# Replacements in a minibinder against a Lactobacillaceae thioesterase domain

The target was a thioesterase domain-containing protein from Lactobacillaceae.

Target sequence: MNLLENLGIEIQSVSPSSTIVSLPVSAKLLQPFGIVHGGINAVLAETAASLGANAALAANQVAVGVDINTHHLAPSTAGCLIATATPLHIGQRMQTWQVRITNQNRLVSTSTVTLIAQNKPHPEPTGEN

Starting binder: DDDFIRIVIDVLRKGGGGRERVFRVPMEFPKDHNAEAVAYAVAAYLAKRYPAKDYLIVIRPVN

The predicted pose of the binder on its target:
Amino acid sequence: MNLLENLGIEIQSVSPSSTIVSLPVSAKLLQPFGIVHGGINAVLAETAASLGANAALAANQVAVGVDINTHHLAPSTAGCLIATATPLHIGQRMQTWQVRITNQNRLVSTSTVTLIAQNKPHPEPTGEN
Amino acid sequence: DDDFIRIVIDVLRKGGGGRERVFRVPMEFPKDHNAEAVAYAVAAYLAKRYPAKDYLIVIRPVN
């Protein structure tokens, strides 16, 4: 079971212009004061940005995260976290995405995610035959 | 619009009186882009959340 499966992240839509993921708040996400751990905002933001970035790439490429900056603007305690990723820049080598996270219709986090395009690995051309 | 491929991934519940759609992921990709790889990755993720014993996952194009 990977991190996304264990957290319960739901993929709502994927496109190079907007990608939406969501996460229902559950007890395992909470810190001792009953608020969602701030790191969840970063995980959710990177997930949304990575899906959108990969959707914007050629079939022979993948997007690899390089940097994420996350601001925690308000606490989340219940309901659902909704992350909406939109591109700020889609270049040949580098993409920058903004991710806004809302909880109960309030903005609780903003992130900027930078990703680079990498070519997919090639099989070894020699060896067997 | 002609430069984009639109796909949906539907999660259908098995059993009962028929197949009920319980979840849908709409997707949009520029033509000749990473549509297959991204769609299969999302479908694989859904298959772990919606086990094949109880659910059918369908990837199909949409006009």

All structures and binding effects reported here were predicted by computation, not measured.

## Trial 1: P26E

P26E was predicted to reduce affinity relative to the starting design. In binder strand 2, the proline had contacted target S13 and formed a backbone hydrogen bond with V14. The variant could not be placed reliably, leaving the cause unclear.

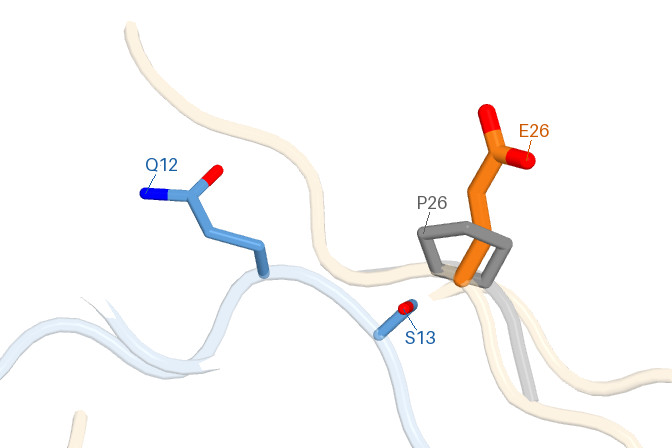
P26E near target Q12 and S13, with the old side chain gray, the new one orange and target residues blue. In every panel, a dashed line is a polar contact in that particular model; some don't hold up in repeat predictions, and the text doesn't count them.

## Trial 2: V25E, N34A, V42P and R49Q

Introducing these replacements produced a large decline in predicted binding. Binder V25 and V42 had rested against target I11, N34 against the L57–A59 loop, and R49 had formed a salt bridge with E10. No dependable pose emerged. Charge beside hydrophobic I11 or proline within helix 1 could have contributed, but neither was tested alone.

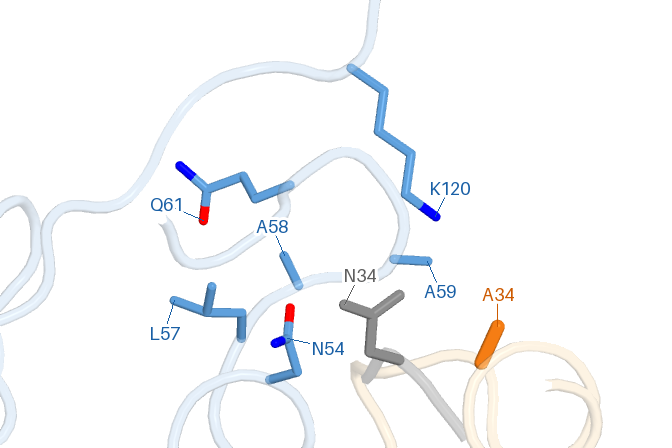
N34A, overlaid on the earlier pose, near target L57, A58, A59 and Q61.

## Trial 3: V25S and P26F

Carrying V25S and P26F, the binder was probably much weaker than the starting design. Its placement was uncertain. Serine offered less hydrophobic surface to target I11, while phenylalanine added bulk near S13, and either might have mattered.

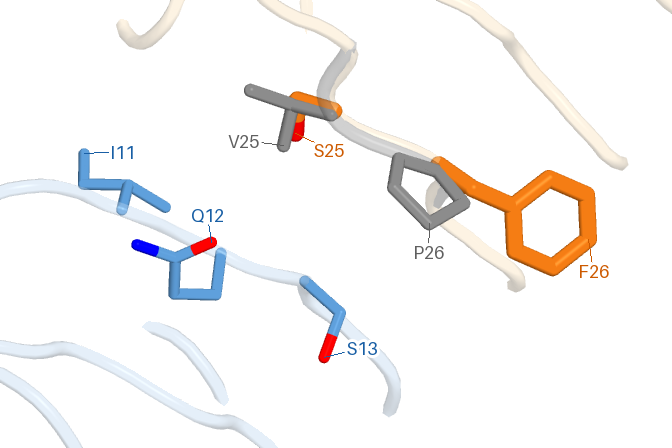
V25S and P26F, overlaid on the earlier pose, near target I11, Q12 and S13.

## Trial 4: V42I

V42I was predicted to lower affinity. The valine in binder helix 1 had touched target I11, and the variant had no reliable pose. Isoleucine is just as hydrophobic in character but larger, which suggested limited room.

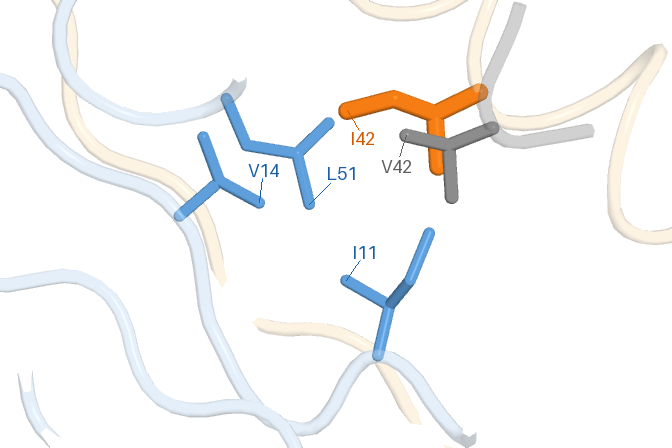
V42I near target I11, V14 and L51.

## Trial 5: P26T

Introducing P26T brought a steep decline in predicted binding. No trustworthy complex was obtained to compare with the proline's contacts at target S13 and V14. Threonine normally suits strands, so the loss went unexplained.

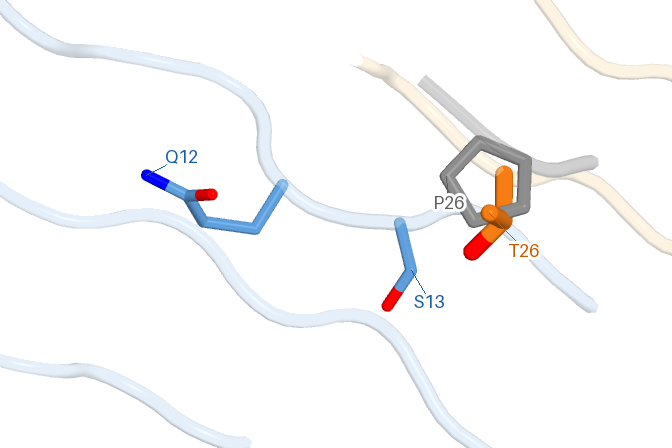
P26T near target Q12 and S13.

## Trial 6: F23Q and P26A

With F23Q and P26A, the binder was probably weaker than the starting design. Binder position 23 exchanged aromatic contact with target I11 and Q12 for a hydrogen bond to the I11 backbone. Alanine, which has the backbone NH that proline lacks, bonded to target Q12 as well as V14 but lost the S13 contact. The added hydrogen bonds apparently did not suffice.

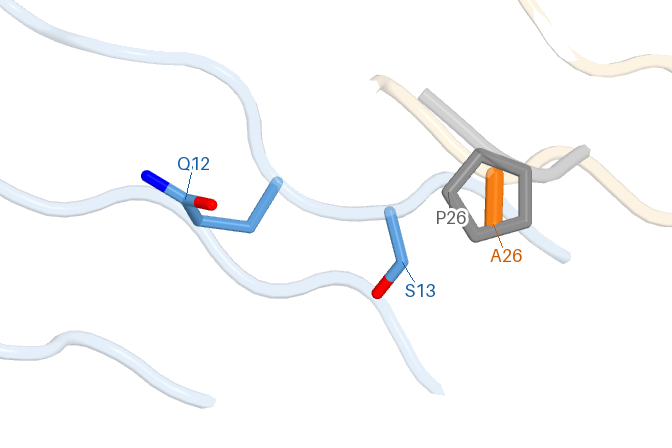
P26A near target Q12 and S13.

## Trial 7: F23M, P26L, A37W and Y45Q

These replacements were predicted to reduce affinity sharply, and the pose became uncertain. In helix 1, binder Y45 had contacted target L4, E5, I9 and I11 and hydrogen-bonded to the L4 and I9 backbones. Losing its ring was one plausible cause, alongside the strand changes and a bulky tryptophan near target K120.

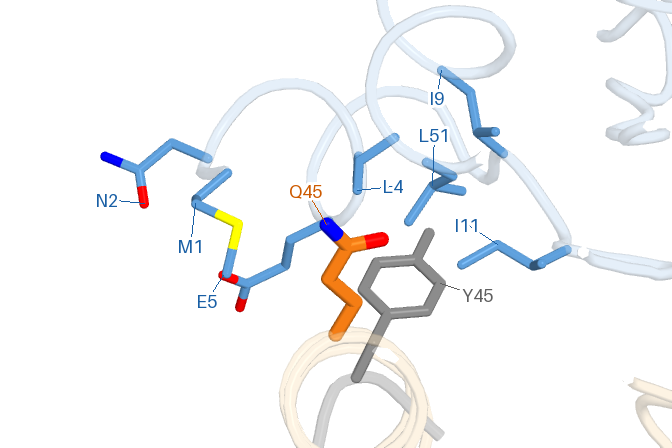
Y45Q near target L4, E5, I9 and I11.

## Trial 8: F23H and E36D

Introducing F23H and E36D improved predicted binding, and both were carried forward. Where phenylalanine had lain against target I11 and Q12, histidine contacted E10 and hydrogen-bonded to the I11 backbone. A polar ring may suit this strand edge, although glutamine had also made such a bond. Binder position 36 had no persistent target contact before or after, and the two effects were not separated.

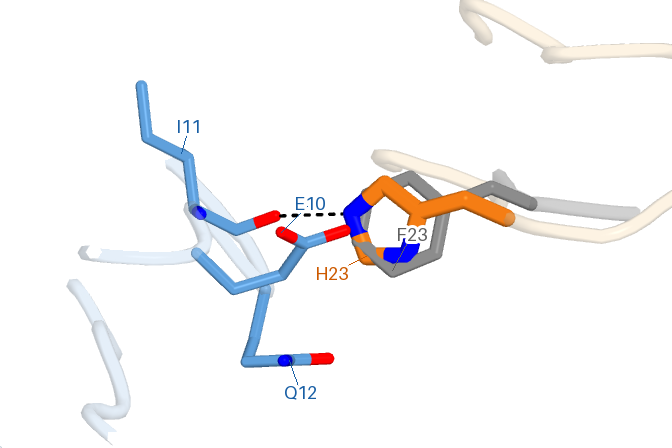
F23H near target E10, I11 and Q12.

## Trial 9: P26E, D32G, H33K and K48S

Carrying these replacements, the binder was probably stronger than the best design so far, and all were retained. Binder E26 formed backbone hydrogen bonds with target Q12 and V14, extending the strand pairing. In the binder loop, G32 gave up glancing contacts with target A58 and A59, and K33 kept L57 but lost A56. Binder S48 replaced the salt bridge to target E5 with a hydrogen bond. Since P26E alone had been unfavorable, its effect appeared to depend on the surrounding sequence.

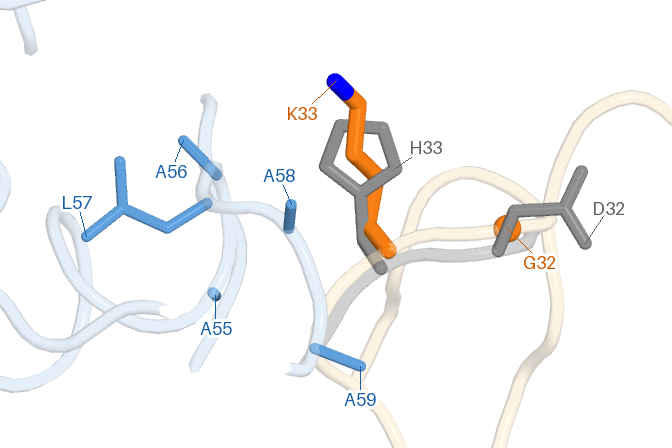
D32G and H33K near target A56, L57, A58 and A59.

## Trial 10: F29W and S48D

F29W with S48D was predicted to reduce affinity greatly, and no reliable pose was found. Binder F29 had rested on target A55, where tryptophan might not fit. Aspartate at binder position 48 might have repelled target E5, to which the serine had bonded.

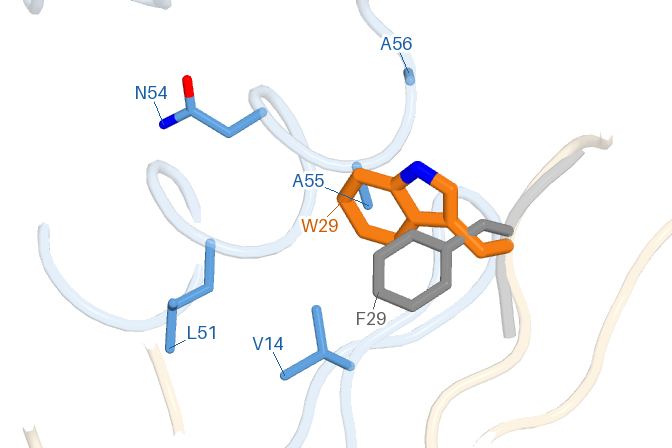
F29W, overlaid on the earlier pose, near target V14, L51 and A55.

## Trial 11: P61Q

Introducing P61Q improved predicted binding, and it was kept. Neither residue at this position in binder strand 3 made lasting contact with the target, so the contacts did not explain the gain.

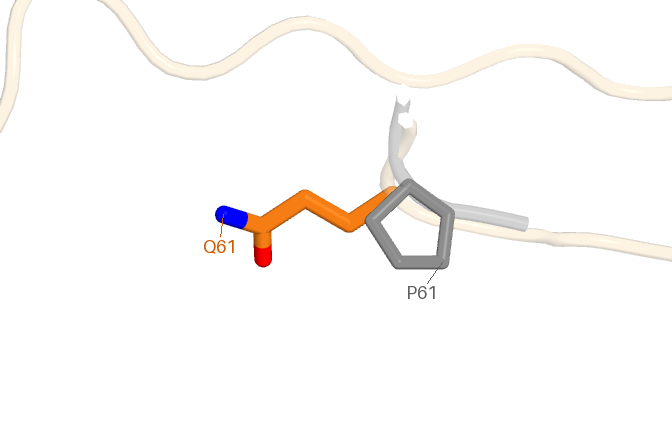
P61Q, with no target residue close enough to be drawn.

## Trial 12: F4Y

Carrying F4Y, the binder was probably little different from the best design so far, and the replacement was not kept. Neither ring engaged the target from binder strand 1, consistent with a tolerated extra hydroxyl.

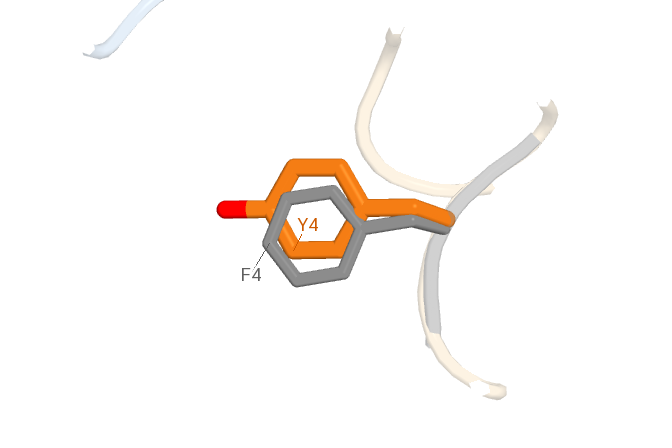
F4Y, with no target residue near enough to show.

## Trial 13: H23F, R24L, P30T and R49Q

These replacements were predicted to weaken affinity severely. Binder H23 had bonded to the target I11 backbone, R24 had grazed I11 and Q12, and P30 had contacted P16. Binder R49 had touched target G8, bonded to the I9 backbone and paired with E10. Lost hydrogen bonding and charge pairing may have contributed, but the variant's pose was too uncertain to tell.

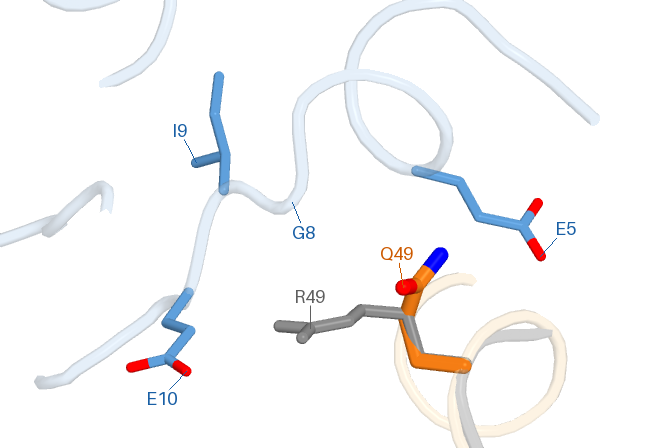
R49Q, overlaid on the earlier pose, near target G8, I9 and E10.

## Trial 14: R19K

Introducing R19K produced no clear shift in predicted binding, and it was not retained. It preserved the positive charge at a binder loop position with no sustained target contact.

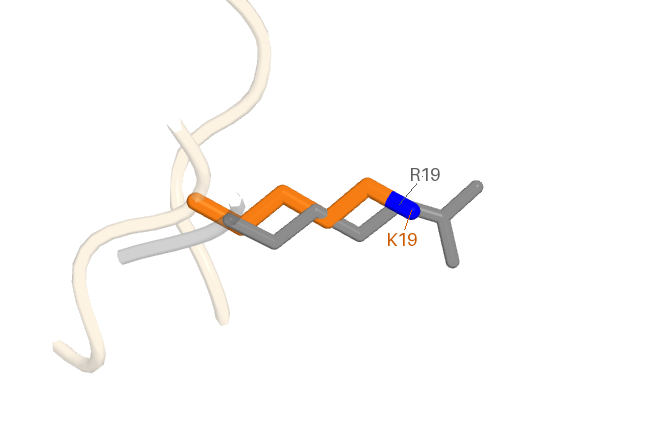
R19K, with no target residue within drawing range.

## Trial 15: H23M and E28R

With H23M and E28R, the binder was probably weaker than the best design so far. Methionine touched target E10 but lacked the histidine's hydrogen bond to the I11 backbone. Binder position 28 kept its backbone bond with target V14. The missing bond was a possible cause, though the charge reversal could not be excluded.

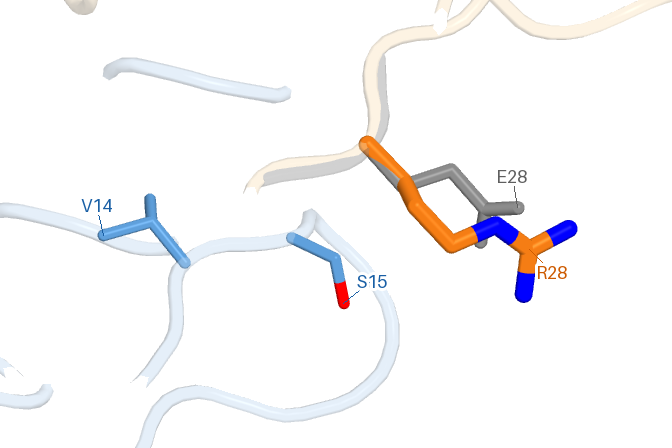
E28R near target V14 and S15.

## Trial 16: R24Y, E26L, M27F and R49Y

These replacements were predicted to reduce affinity substantially, leaving no dependable pose. The strand replacements altered the binder segment running along target I11–V14, including M27, which had contacted V14. R49Y removed the charge that had paired with target E10. No single cause could be assigned.

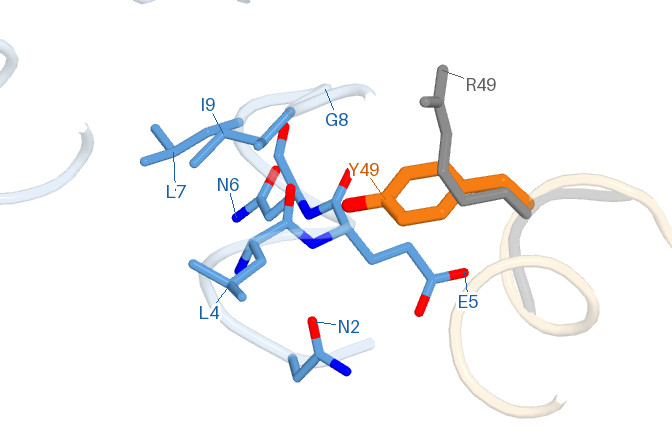
R49Y, overlaid on the earlier pose, near target E5, G8 and I9.

## Trial 17: G15E and A37G

Introducing G15E and A37G improved predicted binding, and both were kept. Binder loop position 15 stayed clear of the target, and G37 in helix 1 lost a marginal contact with target K120. Binder K33 regained target A56, while N34 lost its side-chain contact with L57 and its bonds to the N54 and Q61 backbones. These shifts did not explain the gain.

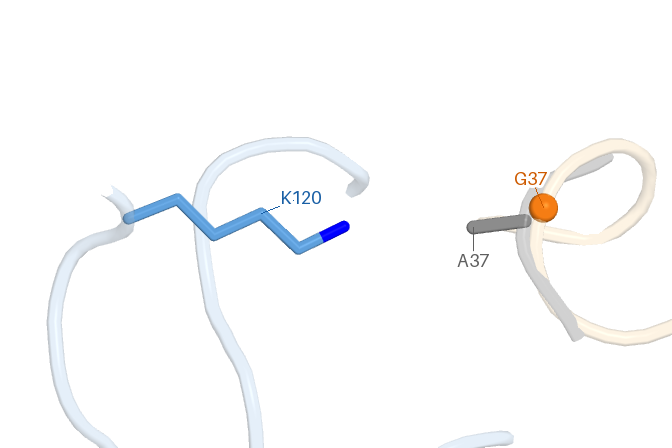
A37G near target K120.

## The final design

The design from trial 17 was the best overall, with a confidently modelled interface and far better predicted binding than the start. It carried G15E, F23H, P26E, D32G, H33K, E36D, A37G, K48S and P61Q.

Final binder: DDDFIRIVIDVLRKEGGGRERVHRVEMEFPKGKNADGVAYAVAAYLASRYPAKDYLIVIRQVN

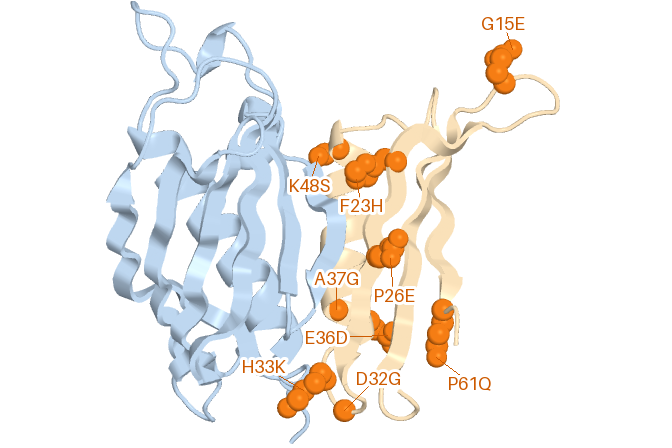
The final complex, with the target pale blue, the binder pale orange and side chains differing from the start as orange spheres.

## What the predictions favored

The predictions favored a binder strand paired with target Q12 and V14 through the backbones of positions 26 and 28, with histidine at 23 bonding to the I11 backbone. Target I11 was covered by binder valines 25 and 42 and by Y45, whose ring and hydroxyl suited the L4–I9 segment. Binder R49 reached target G8 and I9, although its E10 salt bridge was absent from the final model.

Nonpolar binder residues M27, F29, P30 and V38 met target V14, A55, P16 and N54, respectively. Binder K33 and N34 held the target's A56–A59 stretch.

The clearest replacements to avoid were isoleucine at binder position 42 and threonine at 26, each unfavorable alone; glutamate at 26 succeeded only alongside other changes. Evidence from combined replacements also argued, less directly, against polar residues at 25, tryptophan at 29, aspartate at 48, and removing Y45 or R49.